The target was the homeodomain-like domain-containing protein from Halobacteria.

Target sequence (residues cited without a prefix): MVMKNNQRGLLVKHLSSDELDRAIADAQKADETHLVRRLCYVKNLYAGDTREEAGDRVGISPSTTRRWAQAWNEVLY

Starting antibody Fv (heavy chain H: and light chain L:, each numbered sequentially): VH: EVQLQQSGTVLARPGTSVKMSCKASGYNFIGDFIHWVKQRPGQGLEWIGSIFVASGSTNYKQKFKGKAKLTAVTSASTAYMEVNSLTNEDSAVYYCTRESFASLGDYWGQGTLVTVSA VL: DIQMTQTTSSLSASLGDRVTIGCRASQDIRGNLNWYQQKPDGAVRLLIYYASSLYSGVPSRFSGSGSGTHFSLTISNLEQEDIGTYFCHQDYDDPLTFGSGTKLEIK

All structures, and whether binding rose or fell, were predicted by computation and never checked by experiment.

The first variant carried H:F33→Y in CDR-H1, where the phenylalanine lay against target residues R67 and Q70. It was a poorer predicted binder than the starting design, which remained the incumbent. The tyrosine touched R67 and A71 and hydrogen-bonded to the R67 backbone. That bond perhaps did not repay the cost of fitting a hydroxyl against the helix.

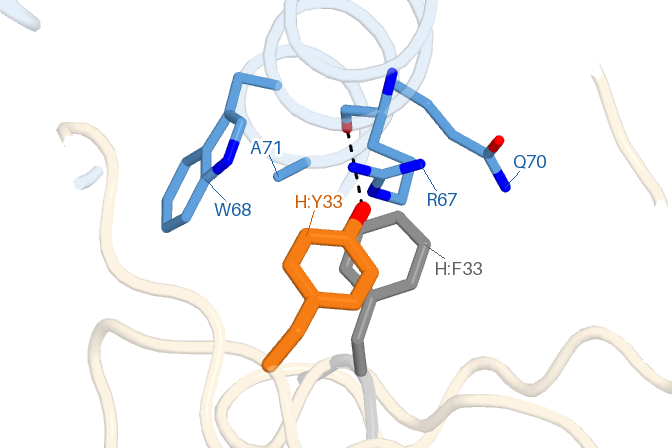
H:F33→Y beside R67, W68, Q70 and A71, with the old side chain gray, the new one orange and target residues blue. These views use one predicted model apiece and draw its polar contacts as dashes; the text counts only contacts that most of the models share.

Next, H:F33→Y was paired with L:D91→P in CDR-L3, whose aspartate only grazed T64 and R67. Computed binding went down sharply, and the pair was dropped. The variant could not be placed reliably on the target, so its contacts offered no explanation. Proline may have distorted the loop, adding to the tyrosine's cost.

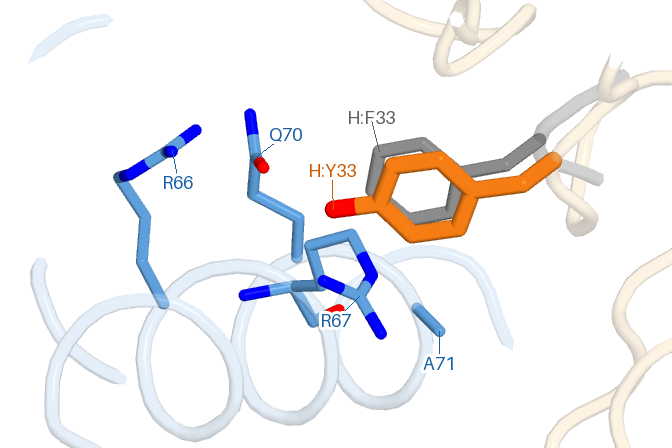
H:F33→Y near R66, R67, Q70 and A71, with the variant laid onto the earlier design's pose.

L:Y92→V replaced a CDR-L3 tyrosine that rested on I60 and S61 and made backbone hydrogen bonds to S61 and T64. The edit was predicted to impair binding and was not kept. The binder shifted: the valine backbone bonded to R66, H:H35 met R67, and L:D91 met S61. Valine was probably too short to replace the ring that held this loop in place.

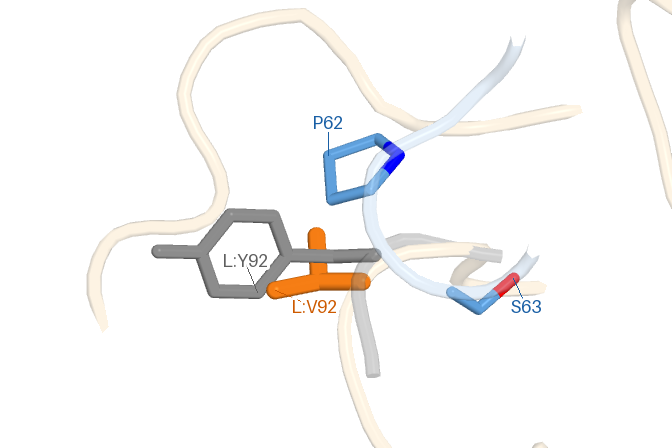
L:Y92→V near P62 and S63, with the old binder laid onto the new pose.

H:F33→Y was then combined with L:Y50→I, at a CDR-L2 tyrosine that leaned on R37. The result was a predicted loss, leaving the incumbent unchanged. In a shifted pose, L:I50 sat on I60 and S61, while H:Y33 touched R67, W68 and A71 and again bonded to the R67 backbone. Removing the ring from R37 may have hurt, but H:F33→Y had already been unfavorable alone.

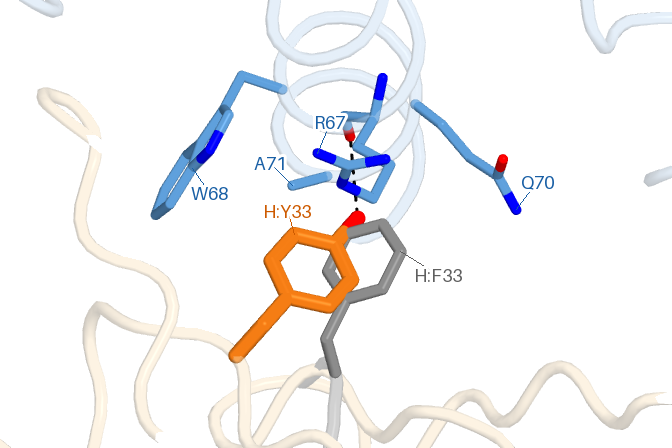
H:F33→Y among target residues R67, W68, Q70 and A71.

H:F33→M, at the ring contacting R67 and Q70, came with L:P95→L, at a CDR-L3 proline with no lasting target contact. This variant was a better predicted binder and became the incumbent. The methionine lay along R67, and the leucine made no stable contact. Elsewhere, H:S55 gained a hydrogen bond to E74, H:E99 packed against R38, and L:Y92 bonded to S61 backbone to backbone. A flexible side chain at H:33 or a freer CDR-L3 could have let the interface settle; the edits were not tested separately.

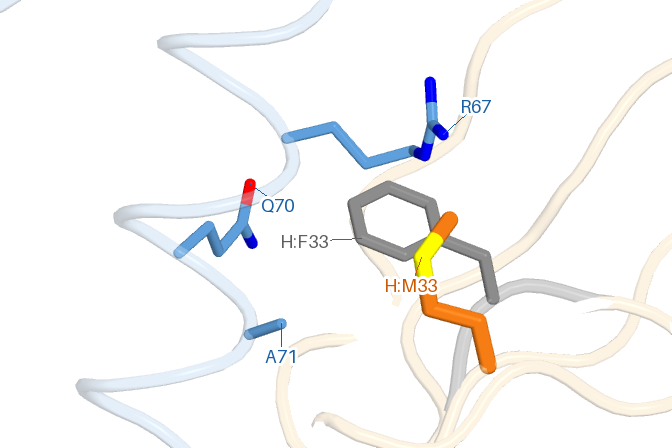
H:F33→M beside target residues R67, Q70 and A71.

The following variant joined H:F52→N in CDR-H2 with L:D94→Y in CDR-L3. The phenylalanine had covered Q70, A71 and E74, and the aspartate had touched S63 and bonded to it through its backbone. A large predicted loss ruled the pair out. H:N52 reached only Q70, while L:Y94 kept the S63 contacts. Although L:D93 gained bonds to S61 and S63, H:S55 lost E74 and H:E99 no longer packed against R38. Reduced aromatic cover of the helix was a plausible cause, though removing a negative charge near R67 may have contributed.

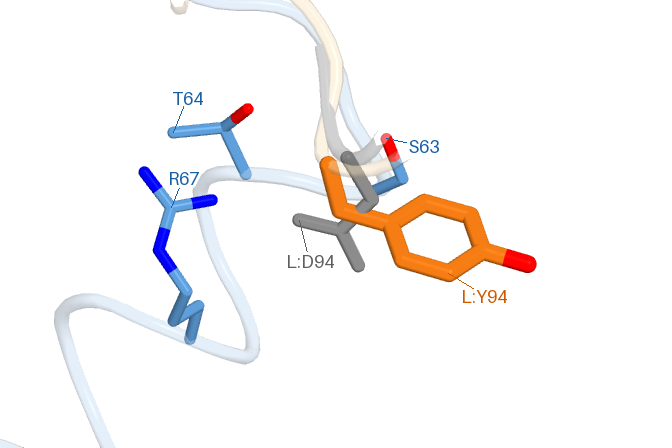
L:D94→Y beside target residues S63, T64 and R67.

H:G31→N added a side chain to a CDR-H1 glycine that just brushed E74. Predicted binding was essentially unchanged, so the incumbent stayed. The asparagine touched V75 and hydrogen-bonded to the L76 backbone, but H:F101 lost V75 and L:S53 lost its bond to T33. These changes may have cancelled out.

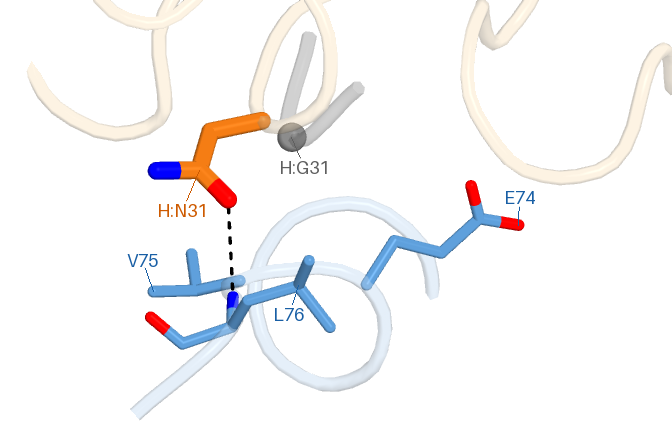
H:G31→N with target residues E74, V75 and L76.

Also in CDR-H1, H:I30→A and H:D32→N were tried together. The isoleucine had rested on L76, and the aspartate had no persistent target partner. Computed binding went up, and both edits were carried forward. The alanine only skimmed E74 and L76, and the asparagine still had no partner, so the contacts did not explain the gain. One possibility was that removing a negative charge eased repulsion from E74.

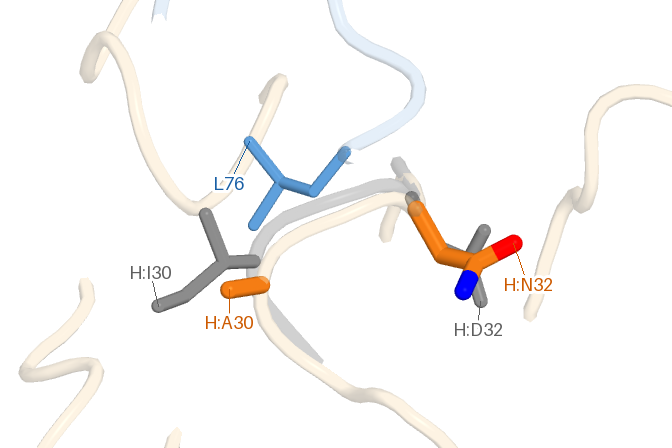
H:I30→A and H:D32→N with target residue L76.

H:E99→D shortened a CDR-H3 glutamate that both packed against and salt-bridged R38 and R67. This was predicted to diminish binding, and the glutamate was retained. Aspartate preserved the salt bridges but lost the packing, suggesting that the site rewarded length as well as charge.

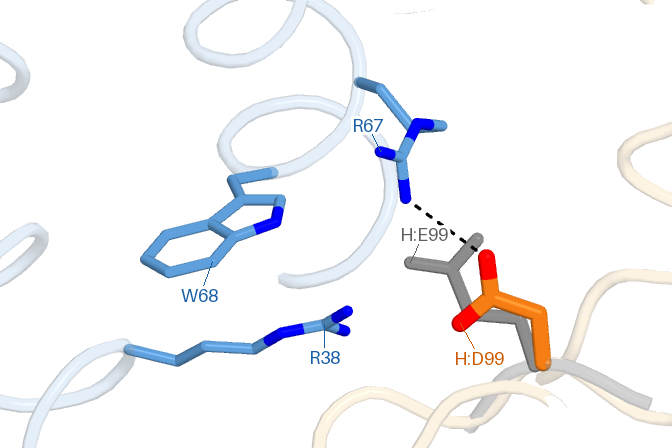
H:E99→D with target residues R38, R67 and W68.

In CDR-L3, L:L96→Q replaced a leucine that scarcely reached R67. A predicted gain made this variant the new incumbent. The glutamine's own contact was just as marginal, but L:D93 gained hydrogen bonds to S61 and S63 and the L:D94 backbone bonded to T64, while H:S100 lost its backbone bond to R38. The benefit was probably indirect, through better seating of the loop.

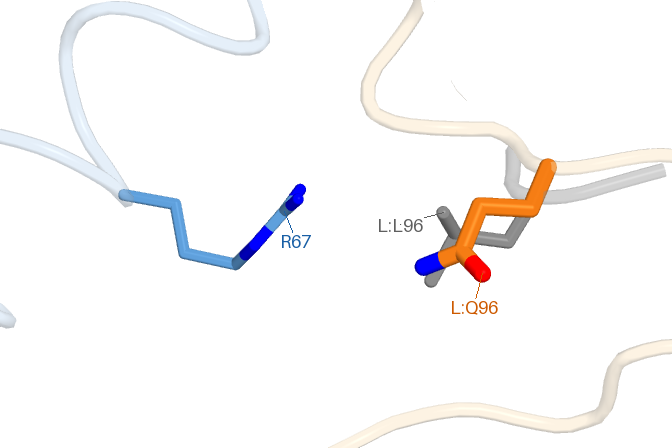
L:L96→Q beside target residue R67.

H:S57→N in CDR-H2 was tested with H:A102→R in CDR-H3. The serine had lightly touched Q70, and the alanine had sat against L35. Computed binding held about level, and neither edit was adopted. H:N57 and H:S55 now hydrogen-bonded to Q70, and H:R102 formed a salt bridge with E32 while keeping L35. These polar contacts may only have repaid the cost of shedding water and ordering the side chains.

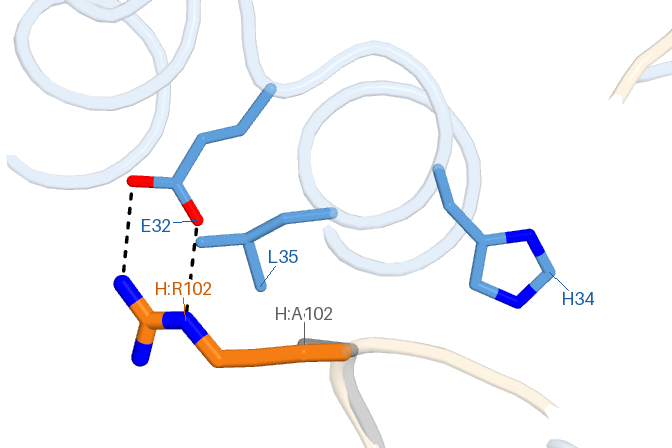
H:A102→R near target residues E32, H34 and L35.

H:M33→Y exchanged the methionine lying on R67 for an aromatic ring. The variant was a far poorer predicted binder and was discarded. Tyrosine kept R67 and hydrogen-bonded to Q70, and H:S100 regained R38, but H:F52 lost R67 and A71 and H:S55 lost E74. The rigid, bulky side chain seemed to dislodge neighboring CDR-H2.

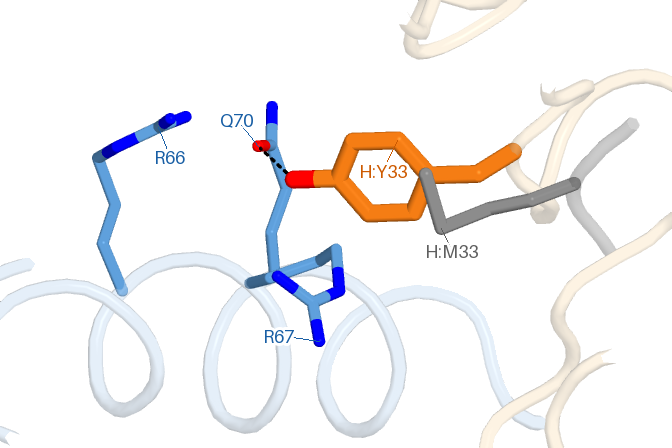
H:M33→Y beside target residues R66, R67 and Q70.

Another variant combined L:Y50→F, at the tyrosine against R37, with L:D91→G, at an aspartate in faint contact with H34 and T64. The pair was predicted to impair binding severely, and the incumbent stood. The phenylalanine touched T33 and R37, the glycine grazed T64, and H:F101 lost V75. Such modest changes did not account for the size of the loss. Both variants that edited L:D91 fared badly, hinting at a role in shaping CDR-L3, but neither tested it alone.

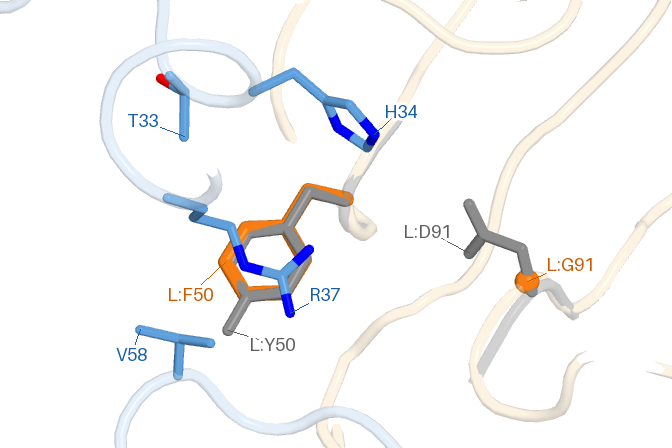
L:Y50→F and L:D91→G with target residues T33, H34, R37 and V58.

H:F52→L was paired with L:S53→T in CDR-L2. The phenylalanine had spanned R67, Q70, A71 and E74, and the serine had hydrogen-bonded to T33. Computed binding went down, so both edits were set aside. Leucine reached only Q70 and E74, and threonine brushed T33 without the bond. Either change could have been responsible.

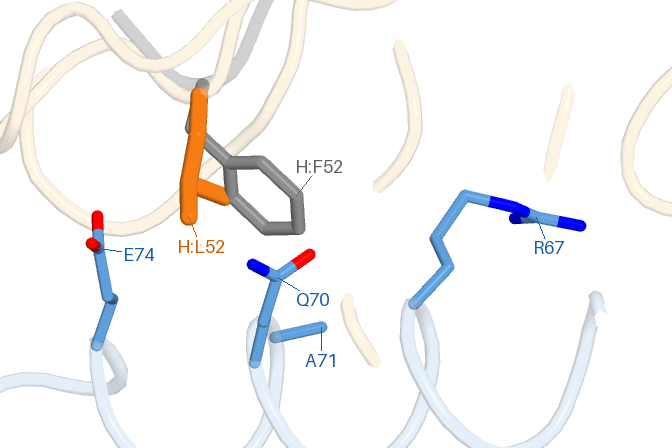
H:F52→L beside target residues R67, Q70, A71 and E74.

H:M33→Y, again replacing the methionine on R67, was combined with L:Y55→H, at a CDR-L2 tyrosine with no sustained target contact. The predicted loss was large, and the variant was rejected. The histidine likewise found no partner, and H:Y33 lay on R67 and Q70. Despite new contacts from H:N28, H:S100 and H:S103, H:F52 again lost R67 and A71 and H:S55 lost E74. That repeated pattern pointed to H:Y33 as the likely cause.

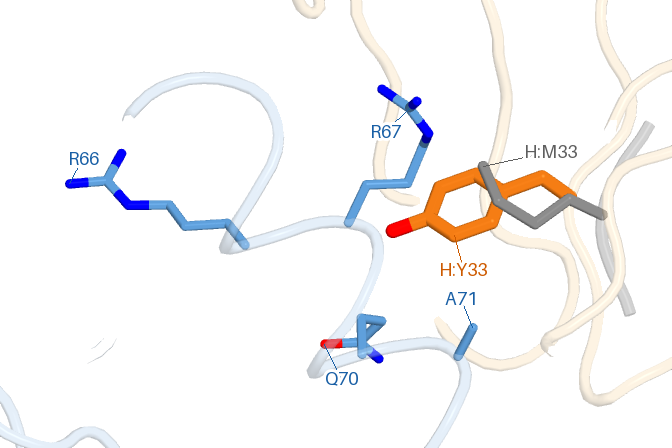
H:M33→Y with target residues R66, R67, Q70 and A71.

The best design overall carried H:I30→A, H:D32→N, H:F33→M, L:P95→L and L:L96→Q. It was a far better predicted binder than the start, with a confidently modelled interface.

Final sequence: VH: EVQLQQSGTVLARPGTSVKMSCKASGYNFAGNMIHWVKQRPGQGLEWIGSIFVASGSTNYKQKFKGKAKLTAVTSASTAYMEVNSLTNEDSAVYYCTRESFASLGDYWGQGTLVTVSA VL: DIQMTQTTSSLSASLGDRVTIGCRASQDIRGNLNWYQQKPDGAVRLLIYYASSLYSGVPSRFSGSGSGTHFSLTISNLEQEDIGTYFCHQDYDDLQTFGSGTKLEIK

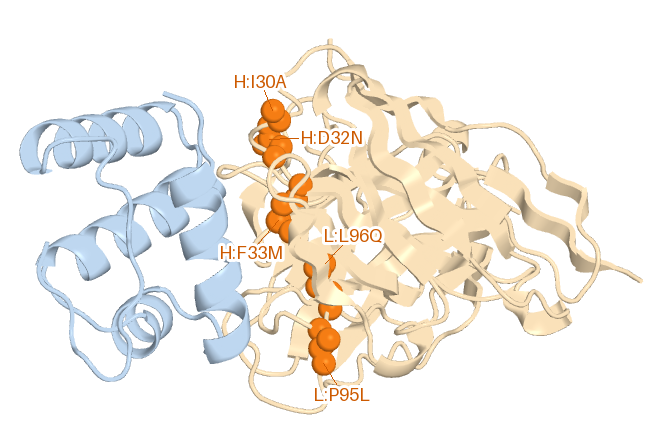
The whole final complex, with the target pale blue, the binder pale orange and side chains that differ from the start as orange spheres.

The predictions favored a binder with a large hydrophobic side chain, H:F101, among L35, R38, L39, V42, A71, W72 and V75, although that position was never varied. Nearby, they favored an acid long enough to both bridge and pack against the arginines (H:E99), a flexible nonpolar residue on R67 (H:M33), an aromatic ring across R67, Q70, A71 and E74 (H:F52), and a small hydroxyl for E74 (H:S55).

In the light chain, the favored design placed aromatic L:Y92 on the G59–S61 loop, with L:D93 and L:D94 bonding to S61, S63, T64 and R67 and polar L:Q96 apparently supporting them. The rings of L:Y49 and L:Y50 covered T33, H34 and R37, while L:R30, L:N32 and L:S53 supplied polar partners for D56, R37 and T33, respectively. The predictions argued against tyrosine at H:33 and shorter side chains at H:99 or L:92. Less certainly, because those edits came in pairs, they also disfavored replacing H:F52, L:Y50 or L:D91. Extra polar contacts from H:31, H:57 and H:102 brought no predicted gain.